The target is gluconokinase from Bacteroidota.

Target sequence: MNVPKIIYVMGVSGSGKSTIGSLLADKLGYPFFDGDHYHPKSNIDKMSKGIPLNDEDRIGWLNTLNELGKEHQQEGAVIVCSALKVKYREILRKDIEQTTTFLFLKGSLEQISNRLSQRKGHFMPKDLLKSQFETLEEPENAVIISIDQTPEEIVSQAIVQLKN

Starting minibinder: MSKKEEKRKGFKFLLKQLDKAGDLDVAVDYLHKVAKDKELRKKFLDELEKNKEVFEAKKEEYGDFDLDEVFNYFKKN

Folding the sequences together gives this model.
Amino acid sequence: MNVPKIIYVMGVSGSGKSTIGSLLADKLGYPFFDGDHYHPKSNIDKMSKGIPLNDEDRIGWLNTLNELGKEHQQEGAVIVCSALKVKYREILRKDIEQTTTFLFLKGSLEQISNRLSQRKGHFMPKDLLKSQFETLEEPENAVIISIDQTPEEIVSQAIVQLKN
Amino acid sequence: MSKKEEKRKGFKFLLKQLDKAGDLDVAVDYLHKVAKDKELRKKFLDELEKNKEVFEAKKEEYGDFDLDEVFNYFKKN
């Protein structure tokens, strides 16, 4: 009957993670965190120089998000992270499995591509989006919500399913 | 401003164009692939040209630079 305290909003780029995550956090009275803002300075420095992150850099960042979740188990948190691989999700939920749920915003490549092509100022190379779908290991143990709805409908449906 | 700094500013511009479309680390990985793959670079630049309005509007903020030279610089790293 209770909503999970730690909610990771996941999905490929363009699925609406930040929009839905922010609205959901407002509805639940939880703080909202964008995972992209939690890279350690060393990761930011590397990426600003055009140097890709290695496995240790990425795992370190995911550990930082996991610590953020641990710190907020009492008051709750909505944390946005694409979390495309099972391996990443295991790091994110470590030691907080019982208080954590993944919310997967699911859309097809065509649905997301169409949404992005309709928004001014957005630039999403087709091969970048396709590579994310190729990387995605769809979660089996998540609340799965179709993006083929309004943001308000997605949030309402998510709250109903998260209470389950 | 050094030539290295110019190329880094050019990369930052490209990364900024992708920022709204994907996770930061995924975008960096992709631009590195674009730098190393001649065919992928052609596709990327063609798609960027189709978004010409966004590209030209941002050019004033970041400066005018040769995108092939930016990619060639980062191909080596």

All structures and binding effects here were computed, and would need experiments to confirm them.

## Candidate 1

The binder replacements were tyrosine 30 to proline, asparagine 51 to leucine and phenylalanine 74 to serine. Tyr30 had rested on target Pro125, Asp127 and Leu128, Asn51 on Phe123, and Phe74 on Lys49 and Gly50.

The prediction flagged a large affinity loss, so the starting design stayed. No reliable complex emerged, perhaps because proline disrupted helix 2 while two aromatic contacts were removed.

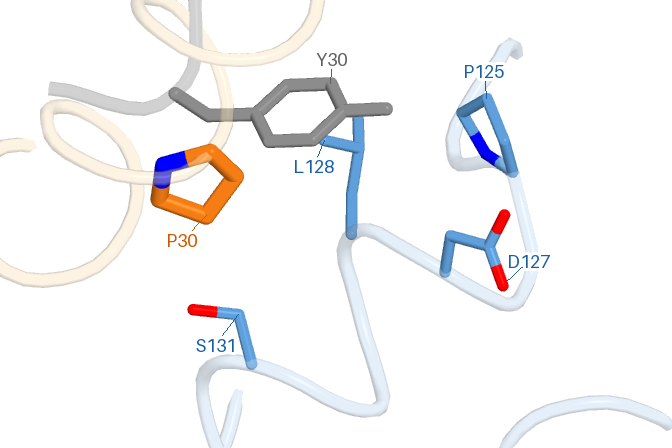
Tyrosine 30 to proline beside target Pro125, Asp127 and Leu128, with the old side chain gray, the new orange and target residues blue. In every panel, a dashed line is a polar contact in that particular model; the text goes by what most predictions agree on, which may be fewer bonds.

## Candidate 2

Phenylalanine 11 went to tyrosine, alanine 21 to threonine and aspartate 23 to proline. Phe11 had touched target Gly50, and Ala21 Met124. Asp23, in the loop before helix 2, had hydrogen-bonded to target Ser13 and Ser82 but lay near Asp36.

Affinity was expected to increase, and this became the running best. Tyr11 and Thr21 kept the old contacts, Thr21 added a backbone hydrogen bond to target Ser13, and Pro23 packed against Asp36. Less repulsion from that carboxylate may have helped.

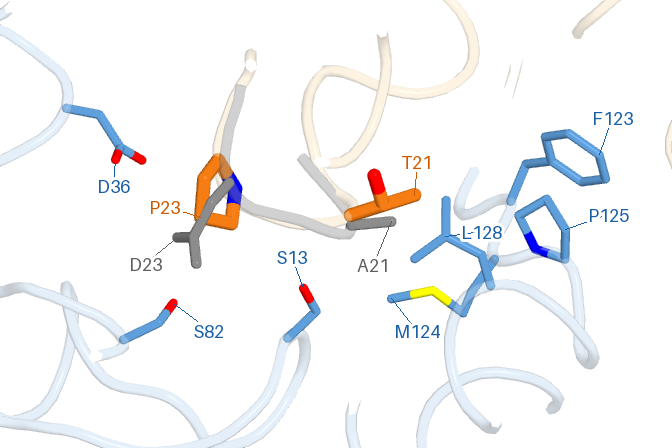
Alanine 21 to threonine and aspartate 23 to proline, with target Ser13, Asp36 and Met124.

## Candidate 3

Leucine 15 went to lysine, aspartate 29 to glutamate and leucine 40 to valine. Leu15 had grazed target Met47, Asp29 had formed a salt bridge with Arg58, and Leu40 had touched Asp127.

Modelled binding deteriorated. Glu29 kept the bridge and reached target Pro52, but Lys15 only skimmed the surface and Val40, probably too short, lost Asp127.

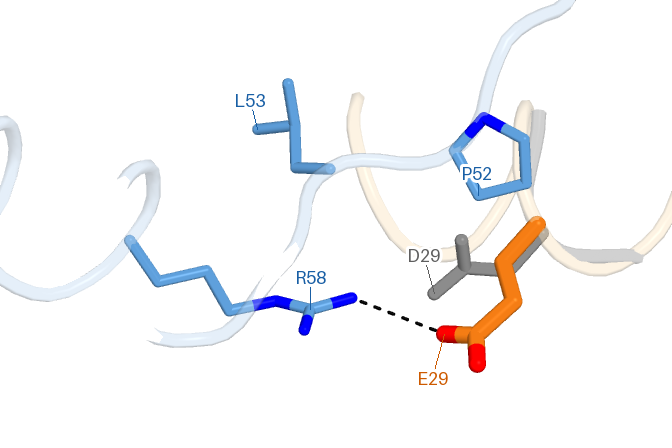
Aspartate 29 to glutamate, with target Pro52, Leu53 and Arg58.

## Candidate 4

Tyrosine 11 went to methionine, leucine 15 to alanine and leucine 48 to phenylalanine. Their target neighbours had been Gly50, Met47 (marginally) and Phe123, respectively.

The complex was predicted to form less readily. Phe48 still met target Phe123, but Met11 hardly reached Gly50 and Ala15 had no stable contact. A flat ring may cover glycine's exposed backbone better than methionine does.

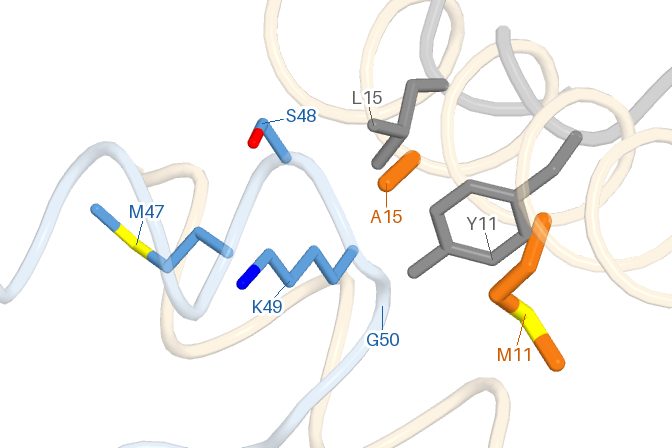
Tyrosine 11 to methionine and leucine 15 to alanine, facing target Met47 through Gly50.

## Candidate 5

Leucine 15 went to alanine, threonine 21 to alanine and glutamate 47 to proline. Leu15 had brushed target Met47, and Thr21 had engaged Ser13 and Met124. Glu47 had lain against target Phe123 and Pro125, hydrogen-bonding to the Lys126 backbone.

Computed affinity was badly compromised, with no trustworthy binding mode. Each alanine had appeared in an earlier design that docked, so proline within helix 3 was the likeliest cause.

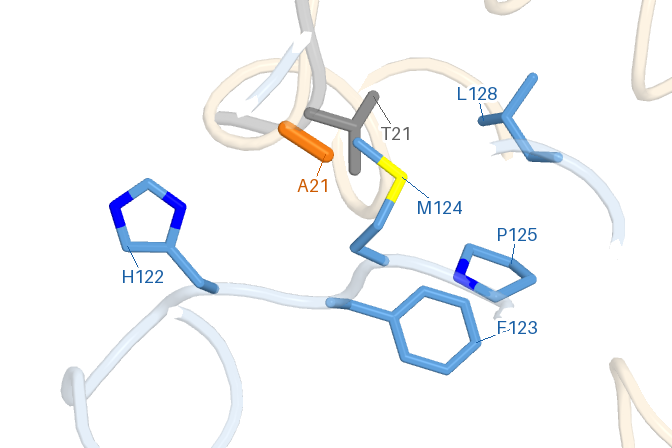
Threonine 21 to alanine, with target His122 through Pro125 and Leu128.

## Candidate 6

Leucine 15 went to proline, leucine 18 to histidine and valine 54 to isoleucine. Leu15 had lain just within reach of target Met47, Leu18 against Phe123 and Pro125, and Val54 against Gly121.

The calculation signalled a steep affinity loss and could not place the binder reliably. Proline may have distorted helix 1, and histidine may have been too polar for that hydrophobic patch.

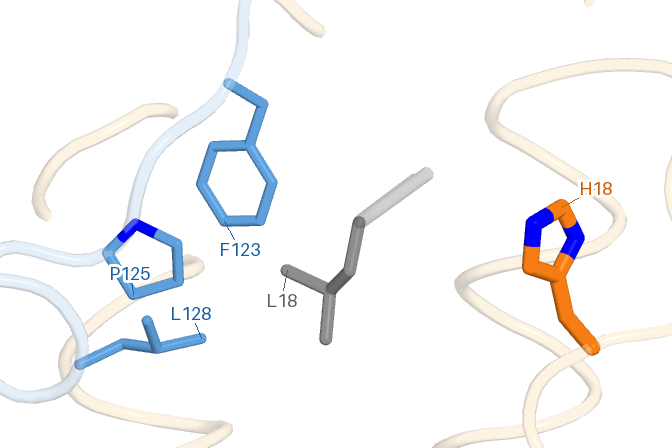
Leucine 18 to histidine, overlaid on the running best beside target Phe123, Pro125 and Leu128.

## Candidate 7

Threonine 21 went to methionine, tyrosine 30 to valine and lysine 43 to tyrosine. Thr21 had contacted target Ser13 and Met124, Tyr30 had covered Pro125, Asp127 and Leu128, and Lys43 had grazed Asp127.

Affinity was expected to fall sharply, and the docking was uncertain. Valine, small and poorly suited to helices, probably could not replace the ring, though the other replacements may have contributed.

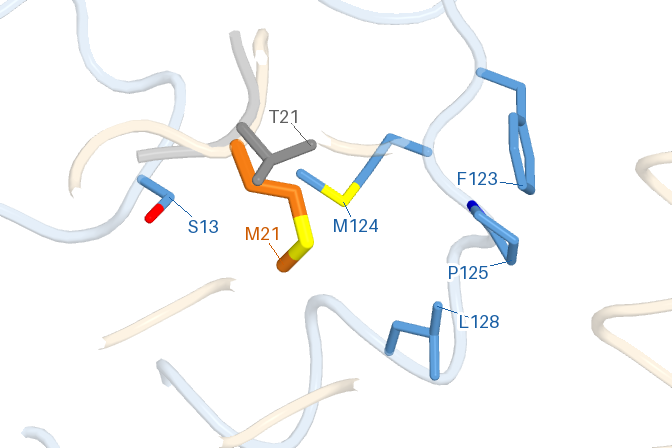
Threonine 21 to methionine, with target Ser13, Phe123 and Met124.

## Candidate 8

Glycine 22 went to valine, leucine 24 to proline and valine 26 to isoleucine. Gly22 had scarcely met target Ser13 and Asp36, while Leu24 had packed on Met47, and Val26 on Leu128 and Gln132.

Predicted binding improved greatly, making this the running best. Val22 settled against target Met124 and Leu128, Pro24 against Asp36 and Met47, and Ile26 against Gln132. Binder Asp19 gained a backbone-to-backbone hydrogen bond with target Phe123. Valine plausibly filled hydrophobic space, while proline, well tolerated at the start of a helix, may have stiffened the adjoining loop.

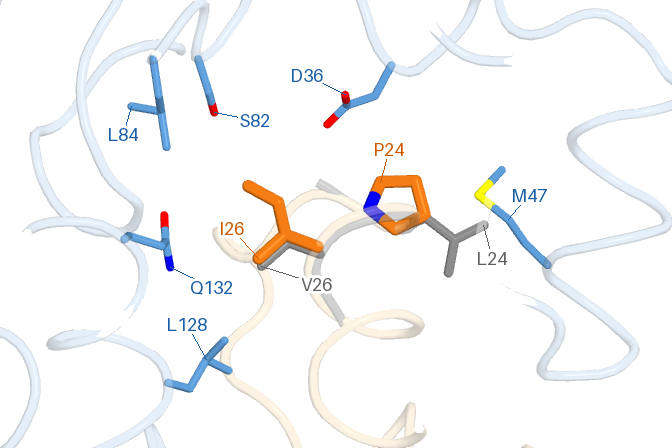
Valine 26 to isoleucine and leucine 24 to proline, with target Asp36, Met47, Leu128 and Gln132.

## Candidate 9

Lysine 16 went to isoleucine, aspartate 19 to leucine and proline 24 to tyrosine. Lys16 had no stable target contact. Asp19 had formed a salt bridge with target Arg119 and engaged Phe123 and Met124, and Pro24 had touched Asp36 and Met47.

In the model, the complex formed less readily. Tyr24 packed on target Ile44 and Met47 and hydrogen-bonded to Asp36 and Ser48, but neither Ile16 nor Leu19 engaged. Losing the aspartate's contacts may have offset the tyrosine's gains.

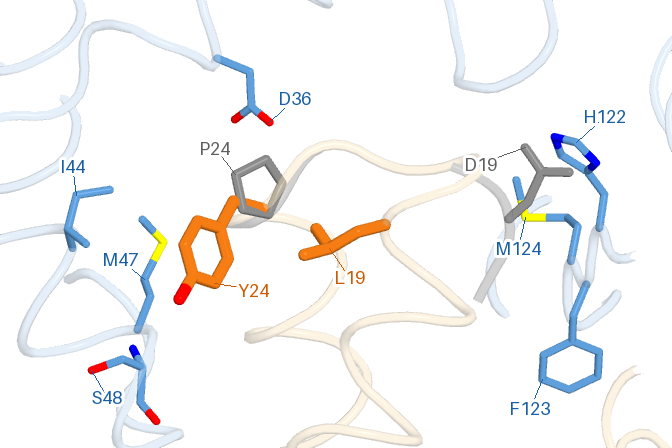
Proline 24 to tyrosine and aspartate 19 to leucine, with target Ile44, Met47, Ser48 and Phe123.

## Candidate 10

Arginine 8 went to glutamate, tyrosine 30 to asparagine and lysine 43 to arginine. Arg8 had leaned on target Lys49 despite their like charges, Tyr30 on Pro125, Asp127 and Leu128, and Lys43 only lightly on Asp127.

Predicted affinity suffered. Arg43 made a salt bridge with target Asp127, but Glu8 found no partner and Asn30 retained only Leu128. The new charge pair apparently did not repay the lost packing.

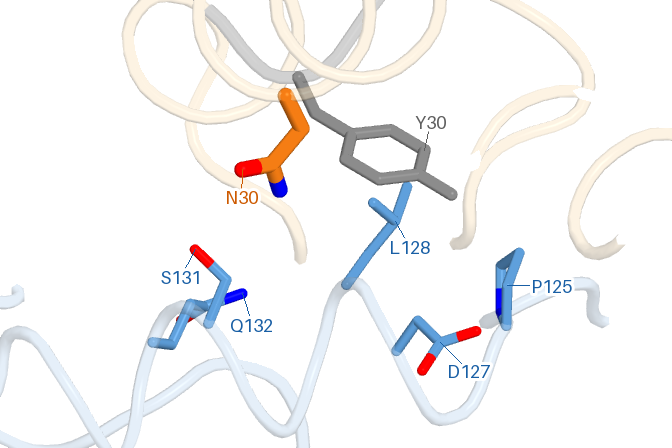
Tyrosine 30 to asparagine, with target Pro125, Asp127 and Leu128.

## Candidate 11

Aspartate 19 went to glutamate, aspartate 25 to tyrosine and leucine 48 to tyrosine. Asp19 had held target Arg119, Phe123 and Met124. Asp25, near target Asp36, had touched Leu53 and paired with Arg58, while Leu48 had packed on Phe123.

The model flagged a loss of affinity. Tyr25 spread over target His39, Leu53, Arg58 and Trp61, giving up the salt bridge, and Tyr48 only grazed Phe123. Glu19 disengaged despite keeping the charge, suggesting that length mattered there.

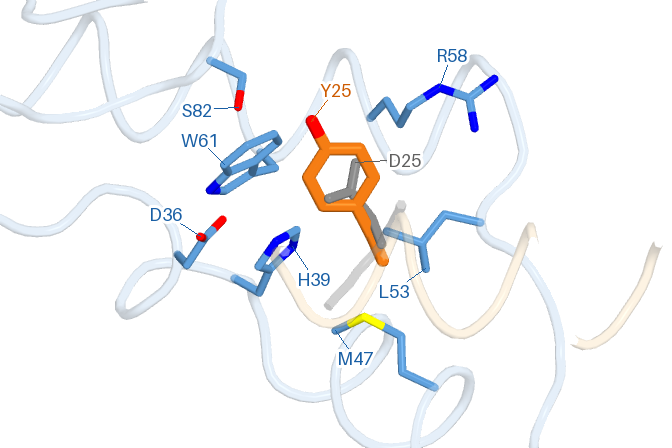
Aspartate 25 to tyrosine, with target His39, Leu53, Arg58 and Trp61.

## Candidate 12

Aspartate 19 went to leucine, proline 24 to tyrosine and leucine 48 to phenylalanine. Asp19 had engaged target Arg119, Phe123 and Met124, Pro24 had met Asp36 and Met47, and Leu48 had met Phe123.

Affinity was expected to stay about level, and the running best stood. Leu19 and Tyr24 behaved as in candidate 9, and Phe48 packed on target Phe123. Either that ring or keeping binder Lys16 could account for faring better than that candidate.

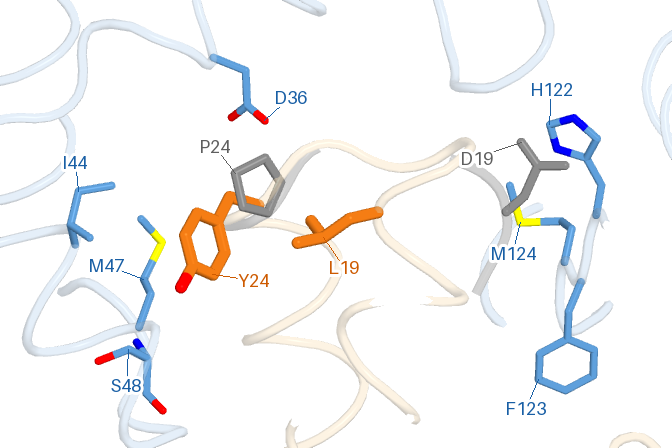
Proline 24 to tyrosine and aspartate 19 to leucine, with target Asp36, Met47, Phe123 and Met124.

## Candidate 13

Histidine 32 went to phenylalanine, phenylalanine 44 to tyrosine and asparagine 72 to aspartate. His32 had rested on target Pro52, and Phe44 on Phe123 and Pro125; Asn72 had no stable partner.

Modelled binding improved, and this became the running best. Both rings kept their partners, Asp72 stayed free, and binder Val54 and Asn77 gained contacts with target His122 and Gly50, respectively. Phenylalanine may suit the nonpolar Pro52 better, although no replacement was tested alone.

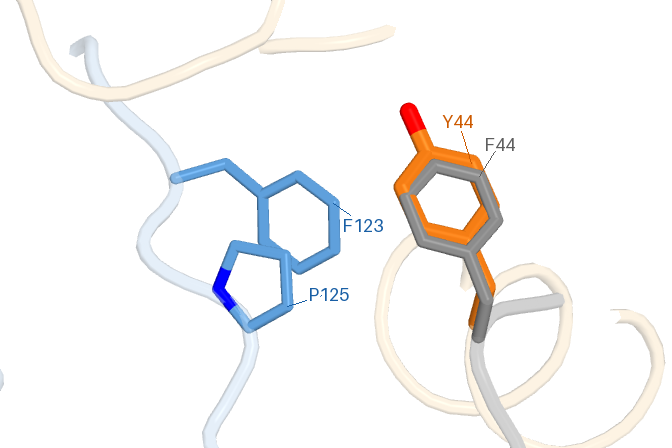
Phenylalanine 44 to tyrosine, with target Phe123 and Pro125.

## Candidate 14

Glutamate 6, alanine 35 and glutamate 39 each went to lysine. None had steadily touched the target.

The complex was computed to form less readily. The lysines made no lasting contacts either, while binder Arg8 and Phe74 left target Lys49. Added positive charge might have been responsible, but the contacts gave no clear explanation.

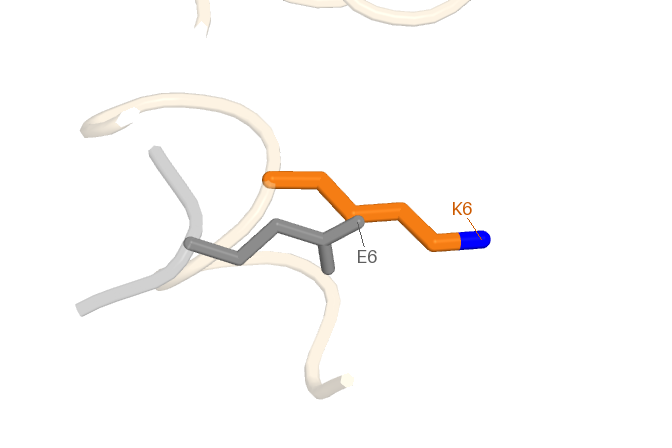
Glutamate 6 to lysine, with no target residue near enough to draw.

## Candidate 15

Threonine 21 went to alanine, aspartate 25 to tyrosine and tyrosine 44 to phenylalanine. Thr21 had hydrogen-bonded to target Ser13 and Gly14, Asp25 had met Leu53 and Arg58, and Tyr44 had covered Phe123 and Pro125.

Predicted affinity was severely compromised. Phe44 kept its partners, Ala21 touched only target Met124, and Tyr25 lay against His39, Leu53 and Trp61. Losing the hydrogen bonds and the Arg58 salt bridge together was probably costly.

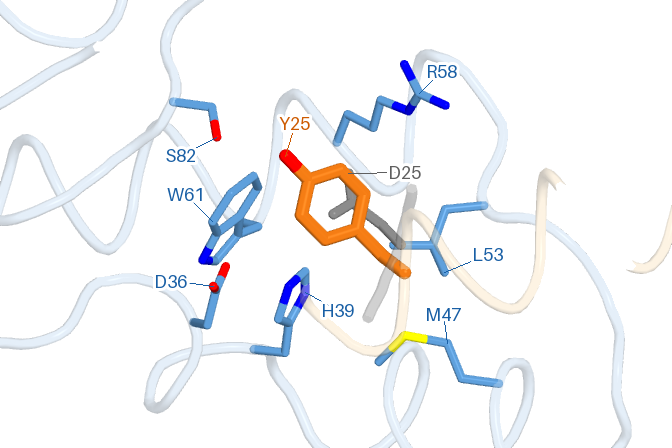
Aspartate 25 to tyrosine, among target Asp36, His39, Leu53, Arg58 and Trp61.

## Candidate 16

Valine 22 went to isoleucine, glutamate 47 to arginine and leucine 48 to valine. Val22 had touched target Met124 and Leu128, Glu47 had engaged Phe123, Pro125 and the Lys126 backbone, and Leu48 had met Phe123.

The prediction pointed to an affinity loss. Ile22 matched valine's contacts, but Arg47 kept only target Phe123 and Val48 lost touch, probably loosening helix 3's hold on that loop.

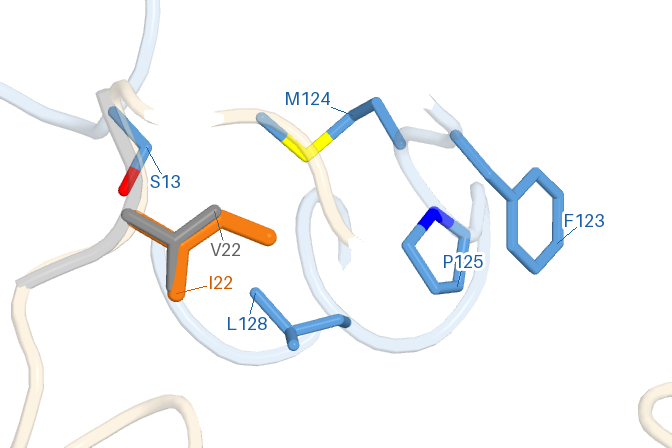
Valine 22 to isoleucine, with target Met124 and Leu128.

## What the target wants

Candidate 13, carrying the replacements from candidates 2 and 8 as well as its own, was best overall. It was predicted to bind far better than the start, with a confidently modelled interface.

Final sequence: MSKKEEKRKGYKFLLKQLDKTVPPDIAVDYLFKVAKDKELRKKYLDELEKNKEVFEAKKEEYGDFDLDEVFDYFKKN

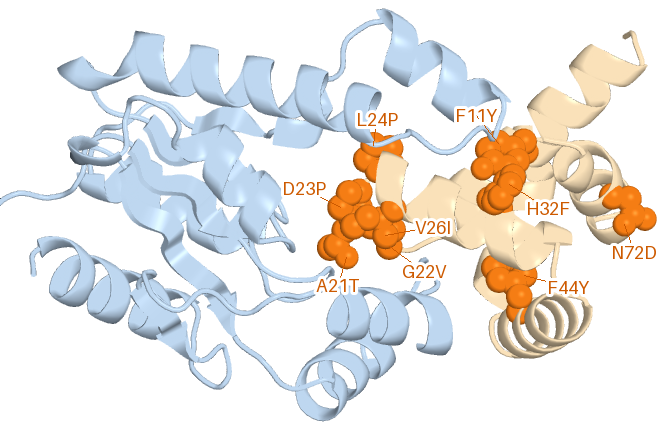
The final complex, with the target pale blue, the binder pale orange and side chains changed from the start as orange spheres.

Replacements came in groups, so individual preferences remain inferences. The predictions favor hydrophobic cover for target Phe123 through Leu128, supplied by binder Leu18, Val22, Tyr30, Tyr44 and Leu48. Across target Met47 through Pro52, they favor rings at binder positions 11, 32 and 74, alongside Pro24 and Val28.

The favored polar anchors are binder Asp19 for target Arg119, Asp25 and Asp29 for Arg58, Thr21 for Ser13 and Gly14, and Glu47 for the Lys126 backbone.

The predictions argue against proline inside helices, although it suited positions 23 and 24 at the entrance to helix 2. They also disfavor smaller side chains at 30, 40 and 48, trading Asp25's charge for bulk, and loading the binder's surface with lysines.